# Minibinder variants against a bacterial UPF0033 domain-containing protein

Target sequence: MPADIHCDAELDASGLNCPLPLLKAKLELNRLASGQVLKVIATDAGSQRDFRAFAELAGHQLLREEADQGQYRYWLRKK

Starting binder: HNHLSPHDRRSIKRFIRMLENFLRLPDGENSREHVMIFAGLDDEMIEILAHIVSRVKGVSLREARRLLRRVRRKARRIKAAQ

The predicted pose of the binder on its target:
């Protein structure tokens, strides 16, 4: 639970499979300003590799990852 | 993505079909959701996806890039007309 991190936008990508959660997250990030935070909810385990790689490649900061019972949550700060 | 599970391969095959259908359909029949997603593709994302598409579809990296760039070009054209 990200009680200490505000998010400026939230994307529910539940039920979507690789690579759609990443693609939709990229679209949402394009709408945010530098320093704003996007929370992403996904249910595809492949999203963990995708979001880690994406954050590194694009220079966004992956502030937090959570995983439990098939749900994955990511907090990405736009560079 | 060095190794793809059977689940990941099925998901990417579905994605490839989505890309191909996007190109096949007339402009008026493409979903707005797909237009927005594909118009938003940048070069970094195309590189990541091209490696995955190339591996799963069994085509060269150049062919995978071409497919993704064609999809992006069509989507951006449709978006600009809306």
């Amino acid at each position: 639970m990200p009680a200490d991190i505000h998010c400026d936008a939230e994307l529910d990508a539940s039920g979507l499979n690789c690579p759609l959660p990443l693609l939709k997250a990229k679209l949402e990030l394009n709408r945010l300003a530098s320093g704003q935070v996007l929370k992403v909810i996904a249910t595809d385990a492949g999203s963990q590799r995708d979001f880690r790689a994406f954050a590194e490649l694009a220079g966004h900061q992956l502030l937090r990852e959570e995983a439990d019972q098939g749900q994955y949550r990511y907090w990405l700060r736009k560079k | 993505h060095n190794h793809l599970s059977p689940h990941d391969r099925r998901s990417i095959k579905r994605f490839i079909r989505m890309l191909e259908n996007f190109l096949r359909l007339p402009d008026g029949e493409n979903s707005r959701e797909h237009v927005m997603i594909f118009a938003g593709l940048d070069d970094e994302m195309i590189e990541i996806l091209a490696h995955i598409v190339s591996r799963v579809k069994g085509v060269s990296l150049r062919e995978a890039r071409r497919l993704l760039r064609r999809v992006r070009r069509k989507a951006r054209r449709i978006k600009a007309a809306q």

All structures and outcomes here came from computational prediction, not from an assay.

## The start of helix 3 and the loop before it

Round 1 tested Met45Val in binder helix 3, where methionine lay against target Leu22, Leu23, Lys26 and Phe54. The mutation was predicted to render the binder far more potent, and it was carried forward. Valine touched only Lys26 and Phe54 of that group. Binder Ile48 gained contact with target Phe54, while binder Phe15 lost target Leu20. The shorter side chain may have let the helix settle more snugly.

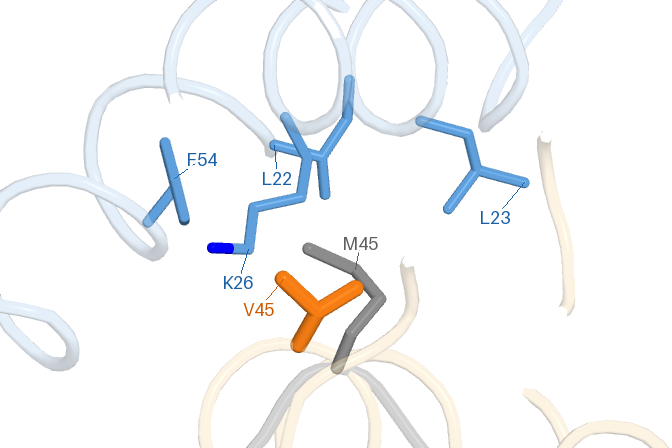
Met45Val beside target Leu22, Leu23, Lys26 and Phe54, with the old side chain gray, the new one orange and target residues blue. In every panel, a dashed line is a polar contact in that particular model; the discussion ignores those that don't recur across predictions.

Round 2 made Asp42Glu in the preceding loop, where aspartate rested against target Lys26 and formed a salt bridge with it. When this was introduced into the best design so far, predicted binding weakened, so Asp42 stayed. Glutamate still touched the lysine but lost the salt bridge, probably because its extra methylene group misplaced the charge.

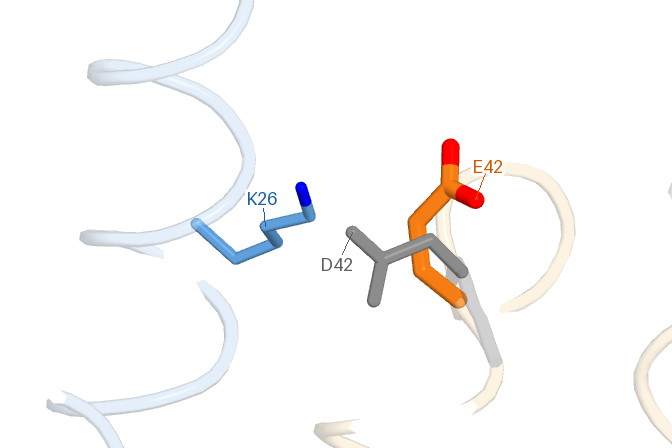
Asp42Glu with target Lys26.

## The face of helix 1

Round 3 tried Ile12Met, replacing a side chain that contacted target Cys18. The target was expected to be bound about as well as before, and Ile12 was retained. Methionine touched target Pro19 instead, apparently exchanging one nonpolar contact for a comparable one.

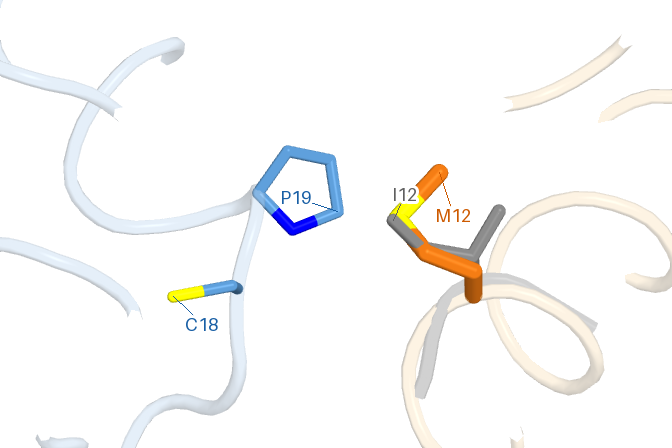
Ile12Met with target Cys18 and Pro19.

Round 4 introduced Met18Val where methionine only grazed target Leu20. Predicted affinity was lost as a result, and the mutation was dropped. Valine made no consistent target contact. Methionine's reach may have mattered, or the β-branched valine may have suited this stretch of helix poorly.

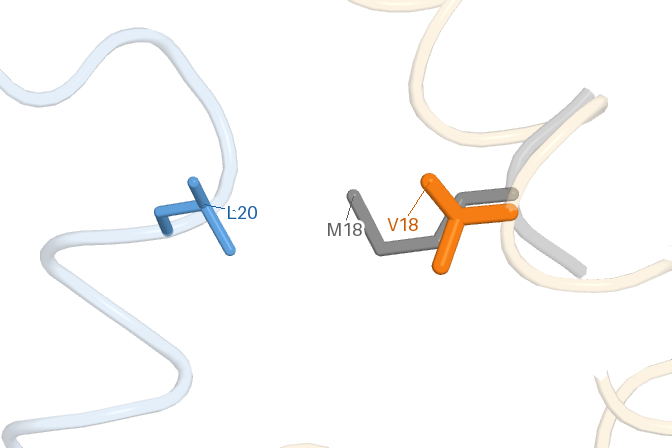
Met18Val with target Leu20.

## The first turn of helix 3

Round 5 tested Glu44Pro, where glutamate leaned on target Leu57 and Ala58. The modelled complex showed improved binding, and Pro44 joined Val45 in the best design so far. Proline kept both contacts, although binder Ile37 lost target Leu27. Proline often fits the first turn of a helix, and its nonpolar ring probably suited these neighbours better than a charged side chain.

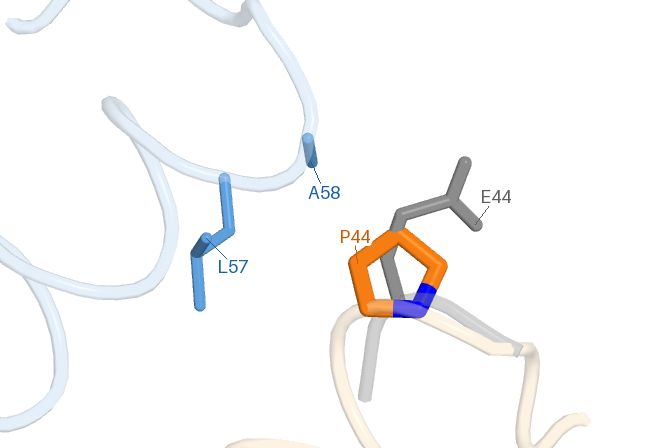
Glu44Pro with target Leu57 and Ala58.

## The middle of helix 1 and the loop after helix 3

Round 6 made Phe15Arg in helix 1, whose aromatic ring sat against target Pro19 and Leu23. Carrying it, the binder was predicted to attach far less firmly, so Phe15 stayed. The binder could not be placed reliably, leaving no new contacts to interpret. A charge on this hydrophobic patch was plausibly costly.

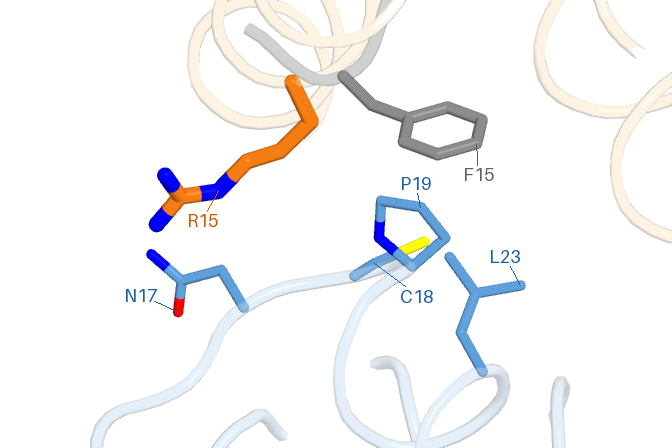
Phe15Arg with target Asn17, Cys18, Pro19 and Leu23.

Round 7 tried Val59Ile at a loop position with no persistent target contact. It rendered the binder neither more nor less potent in the prediction and was not kept. Isoleucine did not engage the target either, consistent with a conservative change outside the interface.

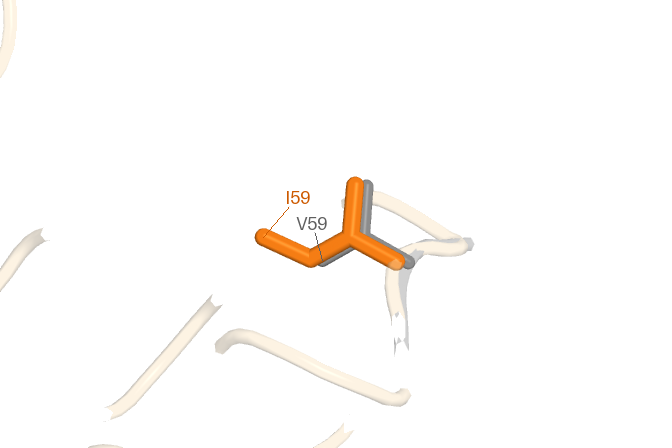
Val59Ile, with no target residue near enough to draw.

## Helix 3 and the start of helix 1

Round 8 tested Val45Met, returning methionine to where valine touched target Lys26 and Phe54. With this in the best design so far, computed binding was weakened, and Val45 remained. Methionine again reached target Leu22 and Leu23 as well, but binder Ile48 lost target Leu22, and binder His7 lost its hydrogen bond to target Asp44. As round 1 suggested, extra bulk here seemed to compromise the fit elsewhere.

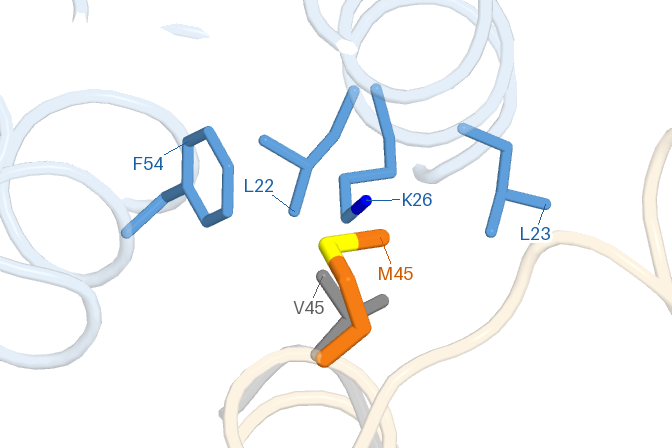
Val45Met with target Leu22, Leu23, Lys26 and Phe54.

Round 9 made His7Ser in helix 1, replacing the histidine that hydrogen-bonded to target Asp44. The target was predicted to be bound worse than by the best design so far, which kept His7. Serine, probably too short to span the gap, held no stable target contact. A new hydrogen bond from binder Ser11 to the backbone of target Cys18 apparently did not compensate.

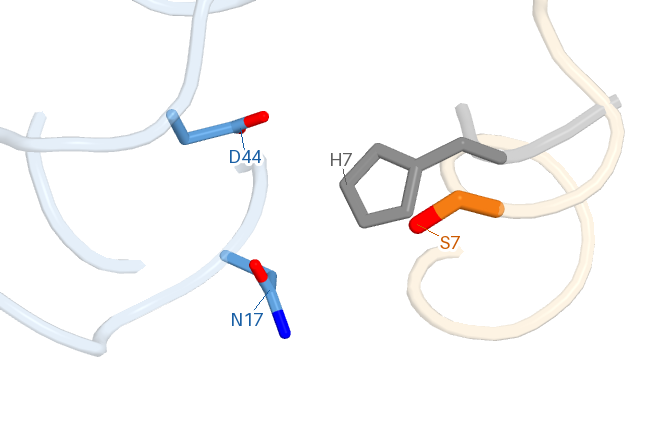
His7Ser with target Asn17 and Asp44.

## Around target Pro19

Round 10 introduced Phe15Met at the helix 1 ring that covered target Pro19 and Leu23. Much predicted affinity was lost, and the mutation was discarded. No dependable bound arrangement emerged. Since both arginine and nonpolar methionine fared badly, the site likely needed the ring's broad, rigid shape as well as its hydrophobicity.

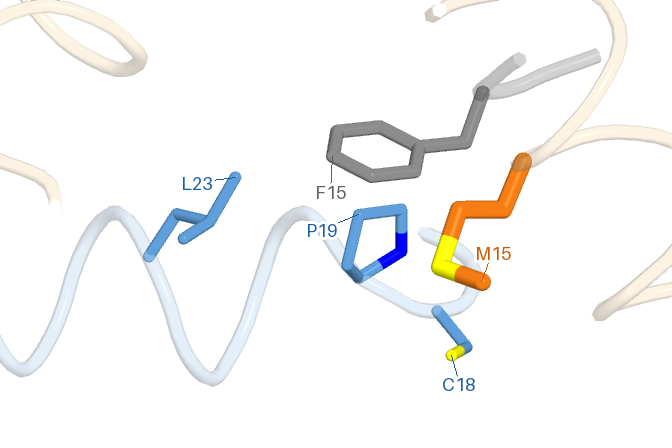
Phe15Met with target Cys18, Pro19 and Leu23.

Round 11 tested Ile52Gln in helix 3, where isoleucine had no lasting contact with the target. The complex showed improved computed binding, and Gln52 was carried forward. Glutamine hydrogen-bonded to target Asp50. Meanwhile, binder Met18 settled onto target Leu20, and binder Ile12 lost target Cys18. The gain probably came from giving the aspartate a hydrogen-bond donor, which isoleucine's side chain lacks.

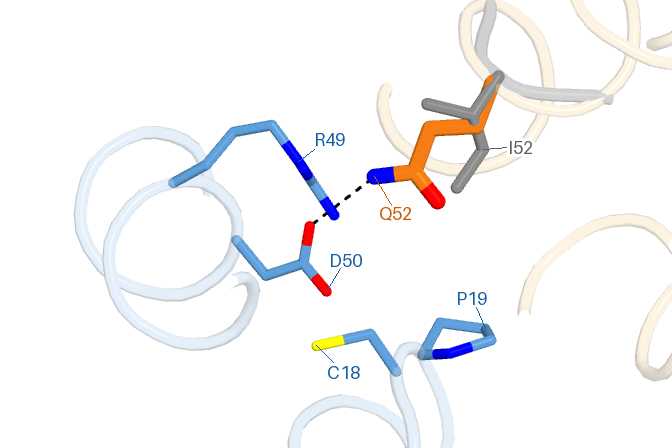
Ile52Gln with target Cys18, Pro19, Arg49 and Asp50.

## Along the target's helices

Round 12 tried Ile37Tyr in binder helix 2, where isoleucine met target Leu23 and Lys24. With it, the binder was expected to attach about equally firmly, so Ile37 stayed. Tyrosine kept both contacts and added target Leu27. Binder Glu47 also reached target Leu57, but binder Met18 lost target Leu20, and these changes may have cancelled out.

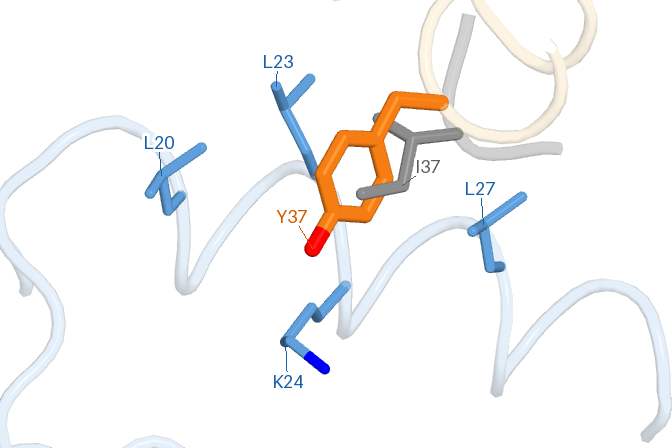
Ile37Tyr with target Leu20, Leu23, Lys24 and Leu27.

Round 13 made Ile48Arg in binder helix 3, where isoleucine nestled among target Leu22, Ala53, Phe54 and Leu57. This rendered the modelled binder far less potent and was not adopted. Arginine formed a salt bridge with target Asp50 but kept only Ala53 of the old partners. Binder Pro44 lost target Ala58, and binder Gln52 lost its bond to target Asp50. The charge pair seemingly could not replace a filled hydrophobic pocket.

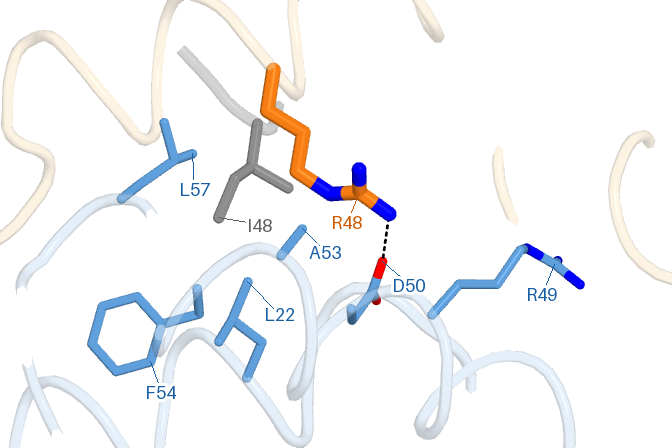
Ile48Arg with target Leu22, Asp50, Ala53, Phe54 and Leu57.

Round 14 tested Leu41Met in the binder loop after helix 2, where leucine just brushed target Leu23. Once it was introduced, predicted binding improved, and Met41 was kept. Methionine rested more fully on that leucine, likely helped by its longer, flexible chain. Binder Met36, Glu47 and Leu49 gained contacts with target Leu27, Leu57 and Leu23, respectively, while binder Ile37 lost target Lys24.

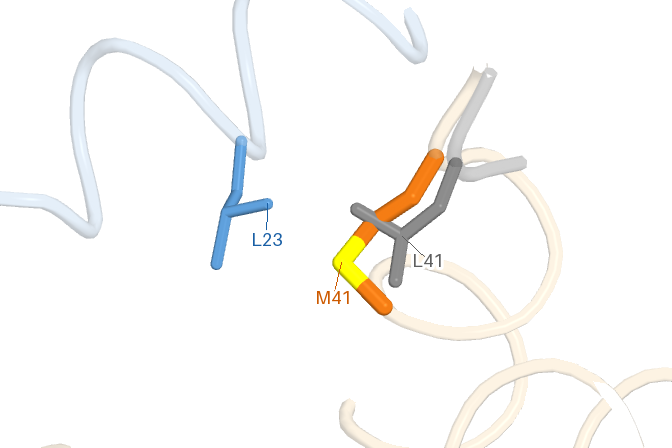
Leu41Met with target Leu23.

## The rim near target Asn17 and Arg49

Round 15 tried Arg14Gln in helix 1, where arginine skimmed target Asn17. The target was predicted to be bound about as well as by the best design so far, and Arg14 remained. Glutamine made the same faint contact, suggesting that the charge contributed little.

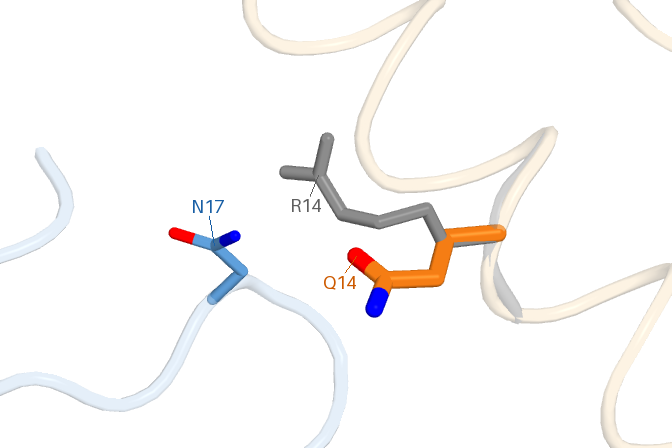
Arg14Gln with target Asn17.

Round 16 made Leu4Phe in the binder's N-terminal loop, where leucine lay along target Arg49. Computed affinity was essentially neither gained nor lost, and Leu4 stayed. Phenylalanine touched the arginine only lightly, so close packing there was probably dispensable.

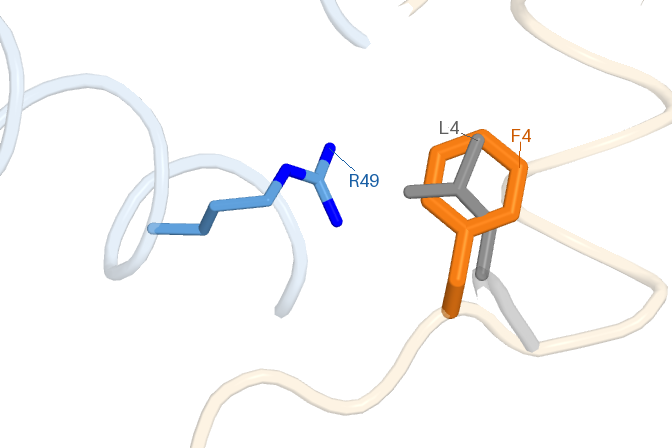
Leu4Phe with target Arg49.

## The whole interface

The best design overall carried Leu41Met, Glu44Pro, Met45Val and Ile52Gln. It was predicted to bind far better than the start, with a confidently modelled interface.

Final binder: HNHLSPHDRRSIKRFIRMLENFLRLPDGENSREHVMIFAGMDDPVIEILAHQVSRVKGVSLREARRLLRRVRRKARRIKAAQ

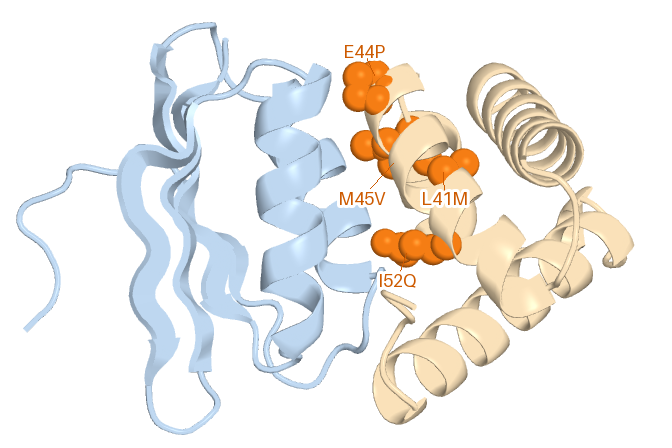
The final complex, with the target pale blue, the binder pale orange and side chains that differ from the start as orange spheres.

The predictions favored two hydrophobic anchors: an aromatic ring at binder position 15 against target Pro19 and Leu23, and an aliphatic residue at 48 among target Leu22, Ala53, Phe54 and Leu57. Around these, they preferred compact valine at binder position 45, proline at 44, and long, flexible methionines at 18 and 41.

They also favored polar side chains of suitable reach, with binder Asp42, His7 and Gln52 meeting target Lys26, Asp44 and Asp50, respectively. Salt bridges from binder Asp8 to target Arg49 and from binder Glu33 to target Lys24 were present but untested. The mutations tried at binder positions 4, 12, 14, 37 and 59 mattered little.

By these predictions, the binder changes to avoid were removing the ring at 15, placing arginine at 48, enlarging 45, lengthening 42, and shortening 7 or 18.